# Nanobody substitutions against acyl carrier protein

The target is bacterial acyl carrier protein.

Target sequence: MASTESKVRDLVNQHLSLDREPDFDVGLGESDVSSVDAVAFVKKVGEAFGVEIPAEQVAQFQNLRDLVNYLDSQAA

Starting nanobody, numbered sequentially along the chain rather than by an antibody scheme: QVQLQESGGGLVQPGGSLRLSCAASGSFSFIIGMGWYRQAPGKQREQVATIALFDIIYYADSVKGRFTISRDNAKNTVYLQMNSLKPEDTAVYYCNAEILFGEDEGLNSWGQGTQVTVSS

Structure prediction before any mutation:
């Protein structure tokens, strides 16, 4: 069974243009990804998981691990 | 509306350091990015350093290695550590917050600016 992290990593590869495989436990750092792109990505993730991610929660994400943890808390 | 309060500007000698702070407050706003822009006399405002969701970070080439941006989400505050300051860094530094509005683009809120002067 694909883990939440595995599914999110697939979505990162599909929707973000990162120059390297991200470490989910640290911030993305310097990258060409804009805040608009990052918000759009989170919307795509929500659609893929069938979860509404509240704006106040999105604003708190400091790394991709935070996103994975939120999705795990909402598991269906 | 988001209100931004900058602090930490001032007069400093070349080679010196300053730390800018920008605290965000207000109602009904979700901040997805914060940072600093600057404007020197006779020049257009330029992006200096920003930090956004997932800790996405930008630095202008002219400040890389000398400036460090950071944030404290518990305080809705961003900091700019400015080291090895040069006269060319003299400008008004404006705090900016990018706000999620539920549309394709976020709104931007600006502080009133804090003067940084690097001179003998």
């Amino acid at each position: 069974m694909a883990s939440t992290e595995s599914k999110v990593r697939d979505l990162v590869n599909q929707h973000l243009s990162l120059d390297r495989e991200p470490d989910f436990d640290v911030g993305l750092g310097e990258s060409d990804v804009s805040s608009v792109d990052a918000v759009a990505f989170v919307k795509k993730v929500g659609e893929a998981f069938g979860v509404e991610i509240p704006a106040e929660q999105v604003a708190q994400f400091q790394n991709l691990r935070d996103l994975v943890n939120y999705l795990d808390s909402q598991a269906a | 509306q988001v209100q931004l309060q900058e602090s930490g500007g001032g007069l400093v000698q070349p080679g010196g350091s300053l730390r800018l702070s920008c605290a965000a407050s207000g109602s009904f706003s979700f901040i997805i990015g914060m940072g600093w822009y600057r404007q020197a006399p006779g020049k257009q405002r330029e992006q200096v350093a920003t930090i956004a969701l997932f800790d996405i970070i930008y630095y202008a080439d002219s400040v890389k290695g000398r400036f460090t941006i950071s944030r404290d989400n518990a305080k809705n505050t961003v900091y700019l550590q400015m080291n090895s300051l040069k006269p060319e860094d003299t400008a008004v530094y404006y705090c900016n917050a990018e706000i999620l509005f539920g549309e394709d683009e976020g709104l931007n809120s600006w502080g009133q600016g804090t003067q940084v002067t690097v001179s003998s």

All structures and binding outcomes here come from a structure prediction model, not from measurement.

## Round 1: A52T and F54V

Together, A52T and F54V are predicted to make the nanobody bind far worse. In the starting design, F54 in CDR2 nestles among target L28, A38, F41, V42, F61, N63, L64 and L67, while its backbone hydrogen bonds to those of L28 and F61. Binder A52 only grazes target S35.

The variant cannot be placed reliably on the target. Valine may be too short for this largely hydrophobic pocket, but the two substitutions cannot be judged separately. The starting design remains the running best.

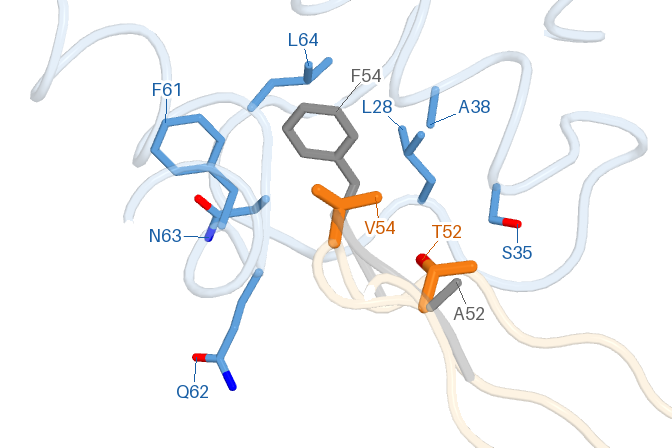
F54V and A52T laid onto the earlier pose, with old side chains gray, new ones orange and target residues, including L28, S35 and F61, blue. These views use one predicted model apiece and draw its polar contacts as dashes; some don't hold up in repeat predictions, and the text doesn't count them.

## Round 2: I31F and E98N

For predicted binding, the pairing of I31F and E98N is neutral. Position 31 in CDR1 only brushes target A59 with either side chain. In CDR3, E98 hydrogen bonds to target S35, whereas N98 finds no lasting partner.

Elsewhere, binder R71 and N73 gain hydrogen bonds to the backbones of target F61 and Q60, respectively, which may offset the loss. Neither substitution is kept.

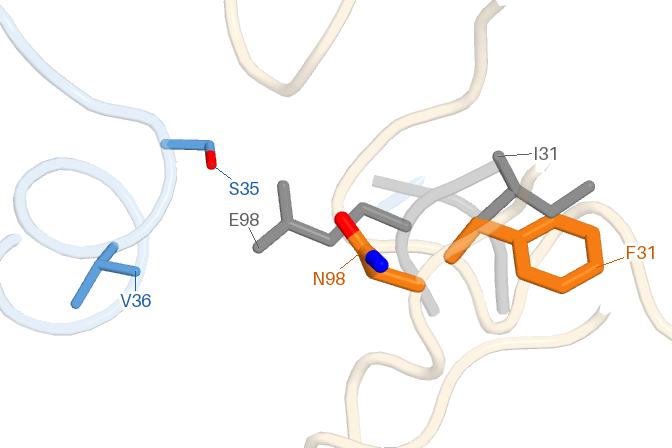
E98N and I31F, shown with target S35 and V36.

## Round 3: F30K

If the binder takes on F30K, its engagement with the target is expected to be preserved. Both phenylalanine and lysine at this CDR1 position rest against target A55 and E56. Lysine's long carbon chain can plausibly stand in for the ring, but its charge forms no salt bridge with E56. The running best keeps F30.

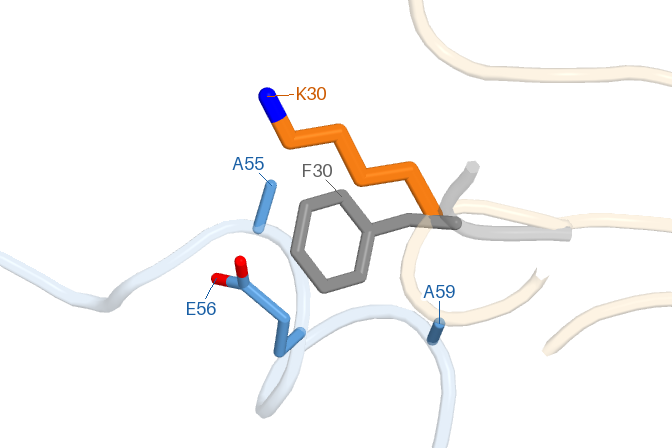
F30K beside target A55, E56 and A59.

## Round 4: F30W

The computed binding outlook for F30W is neutral. Tryptophan retains the contacts with target A55 and E56 and also reaches A59. The extra reach brings no clear benefit, suggesting that ring size matters little on this patch, and F30 stays.

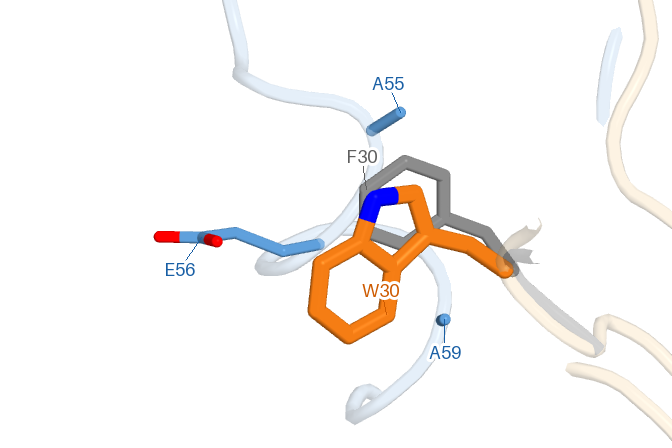
F30W beside target A55, E56 and A59.

## Round 5: E103D

With E103D, the modelled interaction is undisturbed. E103 in CDR3 has only a glancing contact with target K43, while D103 hydrogen bonds to it through the binder's backbone. Both side chains are acidic, and the new bond makes no clear difference overall. The substitution is not carried forward.

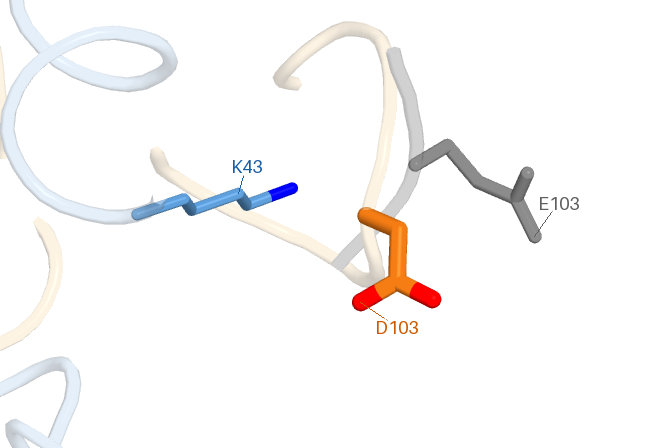
E103D next to target K43.

## Round 6: L53I

L53I makes the nanobody bind better in the prediction. Leucine at this CDR2 position leans on target A38, and isoleucine keeps that contact while adding V58 and A59.

The two side chains are the same size, but isoleucine branches closer to the backbone, a shape that seems to fit these small hydrophobic helix residues better. The gain comes even though binder F54 loses contact with target F41. L53I enters the running best.

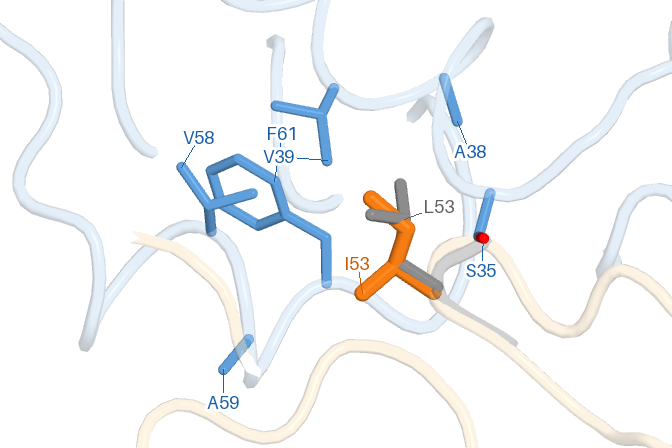
L53I among target residues including A38, V39, V58 and A59.

## Round 7: L100W

For modelled binding, L100W is beneficial. L100 in CDR3 contacts target V39 and A55, and tryptophan extends this footprint to K43 and V58. Its broad ring probably bridges the two helical stretches more fully, and the carbon chain of a lysine is a good partner for an aromatic face.

Binder I32 also gains contact with target A59, while binder D55 stops resting against target Q62. The running best now carries L53I and L100W.

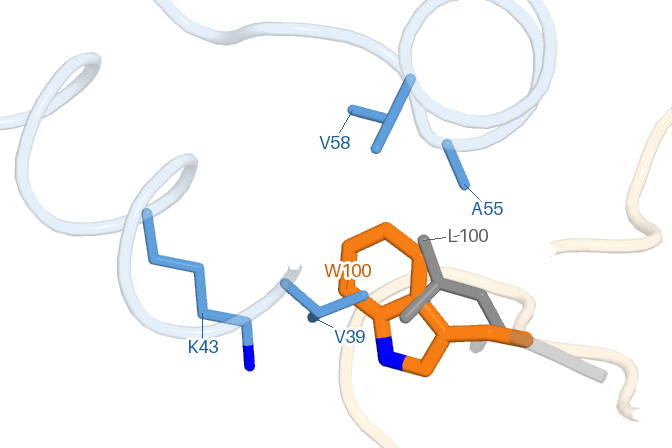
L100W with target V39, K43, A55 and V58.

## Round 8: I57V

If the binder takes on I57V, its engagement is predicted to be impaired. I57 in CDR2 makes a backbone hydrogen bond to the backbone of target G29. Valine keeps it and even settles against target G29 and E30, so the local contacts do not explain the result.

Among several shifts elsewhere, binder I32 loses target A59 and binder N73 loses a hydrogen bond to target Q62, though other contacts appear. I57 stays.

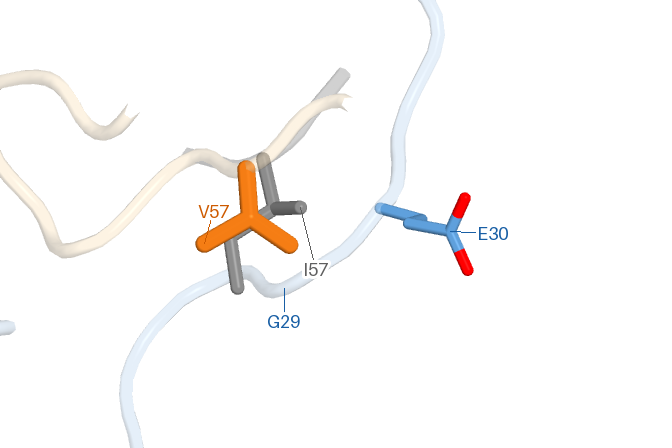
I57V beside target G29 and E30.

## Round 9: I31L and Y59D

The predicted binding outlook for I31L with Y59D is negative. Binder position 31 remains at the fringe of target A59. Y59 in CDR2 lies against target E30, which aspartate scarcely reaches.

Trading a broad ring for a short acid near a glutamate is a plausible cause, although this round does not isolate it. Both substitutions are dropped.

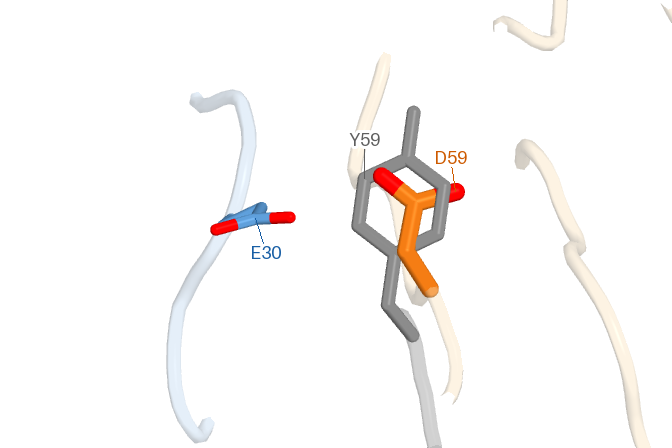
Y59D near target E30.

## Round 10: G102R

Due to G102R, the computed interaction is undermined. The backbone of G102 in CDR3 hydrogen bonds to target K43, whereas arginine holds no consistent contact with the target. Glycine may allow a loop shape that other residues disfavor, and a positive charge near K43 could add to the cost. The running best keeps G102.

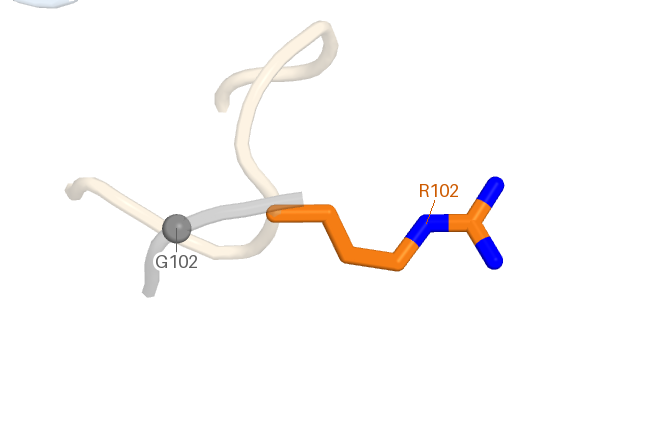
G102R with the old binder laid onto the new pose, where no target residue is near enough to be drawn.

## Round 11: F54G

F54G is predicted to make the nanobody bind far worse. Glycine removes the whole side chain that sat among target L28, V42, F61, L64 and their neighbors, and no dependable bound arrangement emerges.

Unlike round 1, this isolates position 54. An empty pocket and a more flexible CDR2 backbone are both likely penalties, so F54 looks like an anchor. It stays.

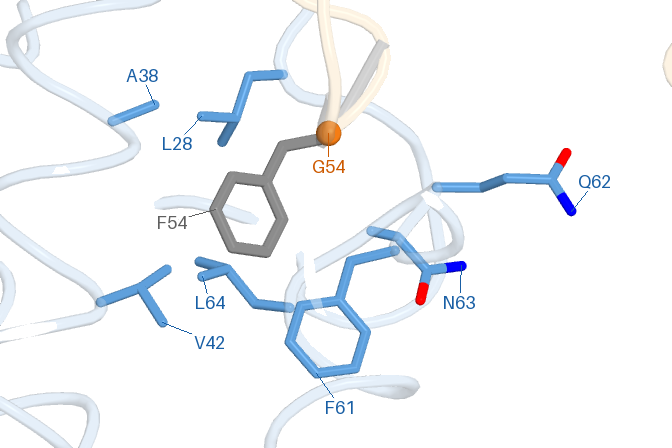
F54G laid onto the earlier pose, among target residues including L28, V42, F61 and L64.

## Round 12: I31Y and W100Y

For predicted binding, the combination of I31Y and W100Y is detrimental. Binder position 31 again only skims target A59. Binder Y100 contacts target V36, giving up the patch of V39, K43, A55 and V58 that tryptophan covers.

This suggests that not every aromatic ring can span the patch, though I31Y may share responsibility. Neither is kept.

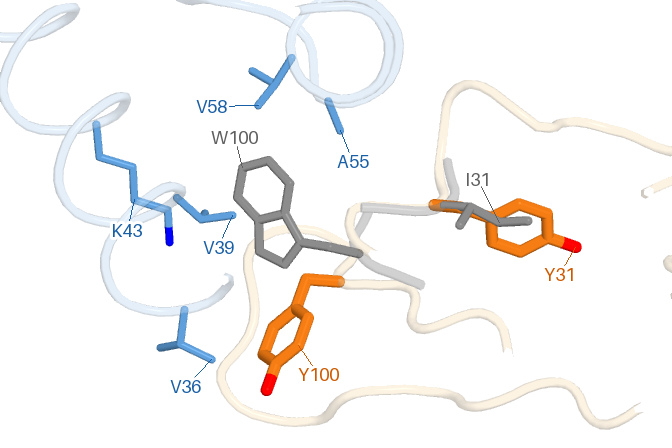
W100Y and I31Y, shown with target V36, V39, K43, A55 and V58.

## Round 13: F54S

If the binder takes on F54S, its engagement is expected to be severely impaired. As with glycine, the model finds no convincing way to seat the binder. Serine is small and polar, so it presumably leaves the phenylalanine pocket unfilled and offers a hydroxyl to mostly nonpolar surroundings. The running best is unchanged.

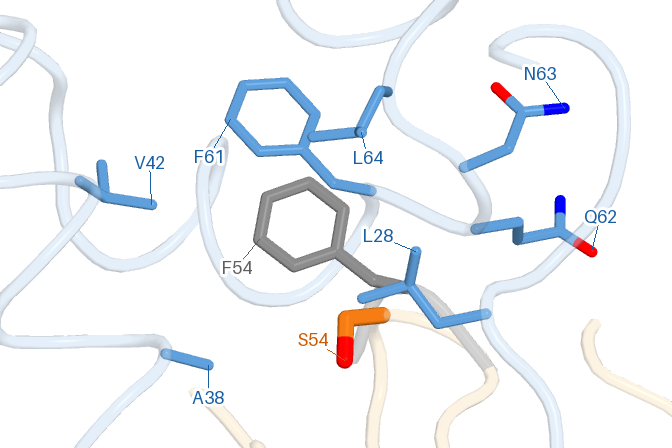
F54S laid onto the earlier pose, among target residues including L28, V42, F61 and L64.

## Round 14: F30Y

The modelled binding outlook for F30Y is neutral. Tyrosine lies against target A55 and E56 as phenylalanine does, and its hydroxyl adds no hydrogen bond to the target. Together with lysine and tryptophan, it suggests that position 30 accepts various large side chains. The running best retains F30.

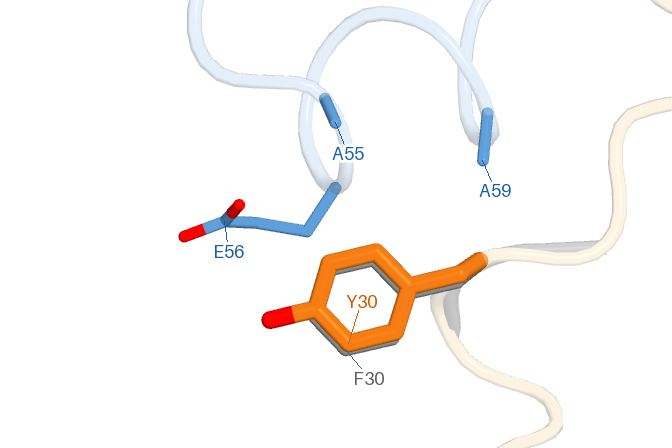
F30Y beside target A55, E56 and A59.

## Round 15: G102A

Due to G102A, the predicted interaction is weakened. The backbone hydrogen bond to target K43 fades to a marginal contact, and the losses elsewhere include that of binder W100 with target V58.

Alanine adds only a methyl group, so charge alone cannot account for this position's sensitivity. A need for glycine's compactness or backbone freedom would fit both alanine and arginine. G102 stays.

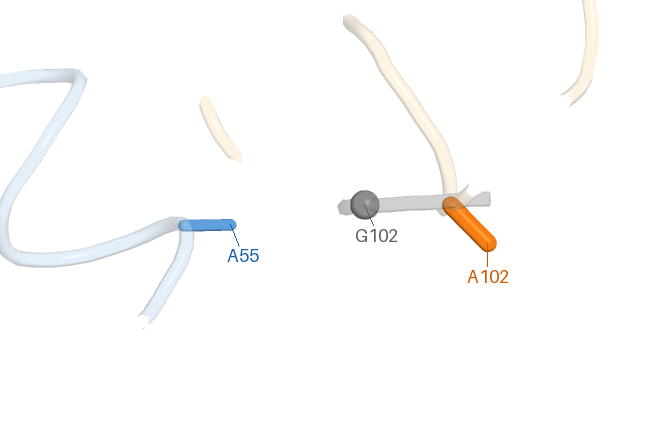
G102A, shown with target A55.

## Round 16: F54L and G102P

Together, F54L and G102P make the nanobody bind worse in the model. Binder L54 preserves the backbone hydrogen bonds with target L28 and F61 and still sits against L28, N63 and L64, but it no longer fills the space by A38, V42, F61 and L67. Proline at binder position 102 loses the hydrogen bond to target K43.

Leucine seems to be a partial replacement for the ring, while proline probably constrains CDR3. Either could explain the decline, and neither is kept.

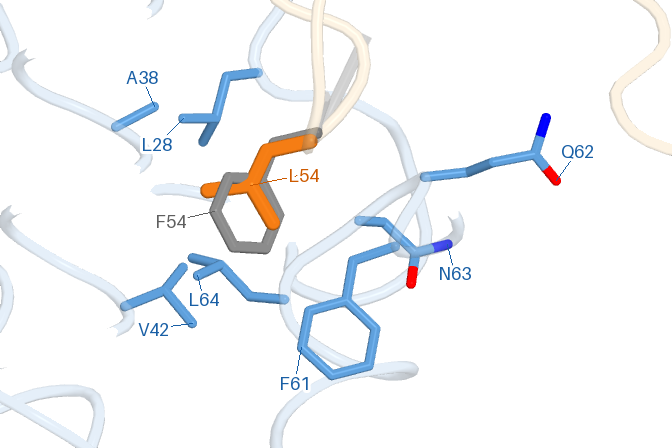
F54L among target residues including L28, V42, F61, N63 and L64.

## Round 17: Y59E

If the binder takes on Y59E, its computed engagement is impaired. Where tyrosine rests against target E30, glutamate puts one negative charge close to another. Loss of the ring contact, plus some repulsion, would fit both this result and the aspartate variant in round 9. Y59 stays.

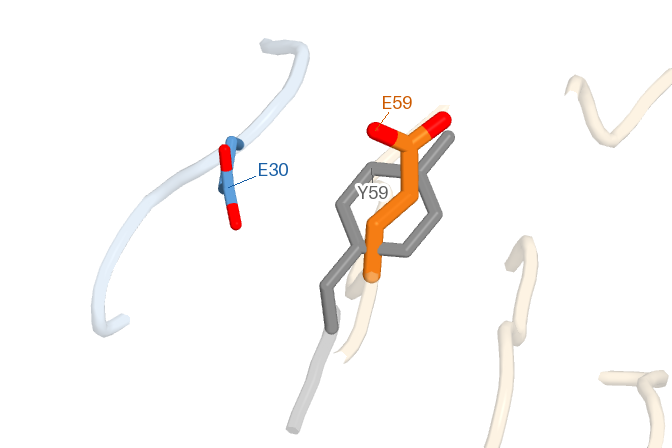
Y59E next to target E30.

## Round 18: F30Y and A52I

The predicted binding outlook for F30Y with A52I is positive. Binder Y30 keeps the contacts with target A55 and E56. In CDR2, I52 sits against target S35, which alanine hardly reaches. Binder D55 regains contact with target Q62 and the backbone of binder E103 bonds to target K43, while binder F54 loses target A38.

F30Y alone is neutral on the same background in round 14, so the gain points to A52I, at least alongside Y30. The larger side chain probably fills a gap. Both substitutions are carried forward.

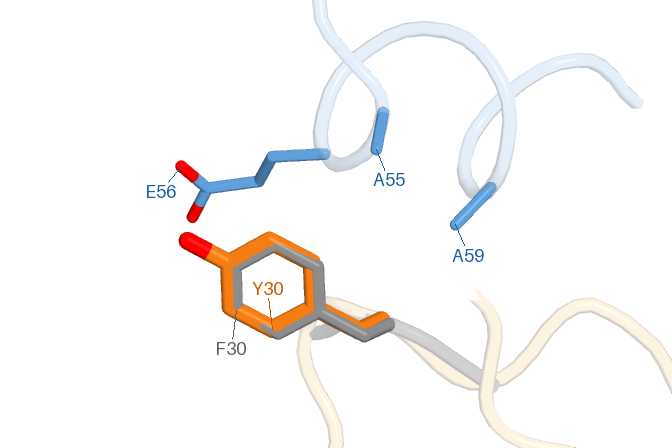
F30Y, shown with target A55, E56 and A59.

## The design with F30Y, A52I, L53I and L100W

The overall best design carries these four substitutions and is predicted to bind far better than the starting nanobody, with a confidently modelled interface.

Final sequence: QVQLQESGGGLVQPGGSLRLSCAASGSFSYIIGMGWYRQAPGKQREQVATIIIFDIIYYADSVKGRFTISRDNAKNTVYLQMNSLKPEDTAVYYCNAEIWFGEDEGLNSWGQGTQVTVSS

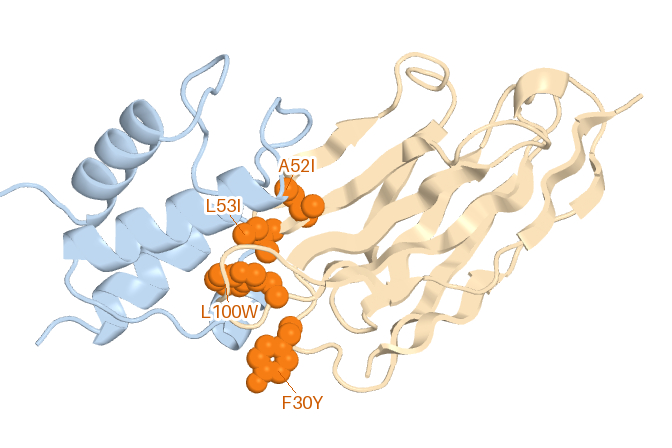
The whole final complex, with the target pale blue, the binder pale orange and the side chains that differ from the start as orange spheres.

## What this target wants from a binder

The predictions favor an interface built around CDR2. Binder F54 fills the hydrophobic pocket lined by target L28, V42, F61, L64 and L67, and the backbones of binder F54, D55 and I57 pair with the target's at L28, G29 and F61. Isoleucine is favored over alanine at 52, leucine at 53 and valine at 57, and tyrosine at 59 suits target E30.

In CDR3, the predictions favor tryptophan at 100 to span target V39, K43, A55 and V58, and glycine at 102. In the final model, target K43 is held by the backbones of binder G102 and E103 and by a salt bridge from binder D104. CDR1 appears more forgiving: position 30 accepts an aromatic residue or lysine, and position 31 stays peripheral.

The changes the predictions argue against are a small or polar residue at 54 above all, then an acid at 59, shortening I57 to valine, and replacing G102, even with alanine.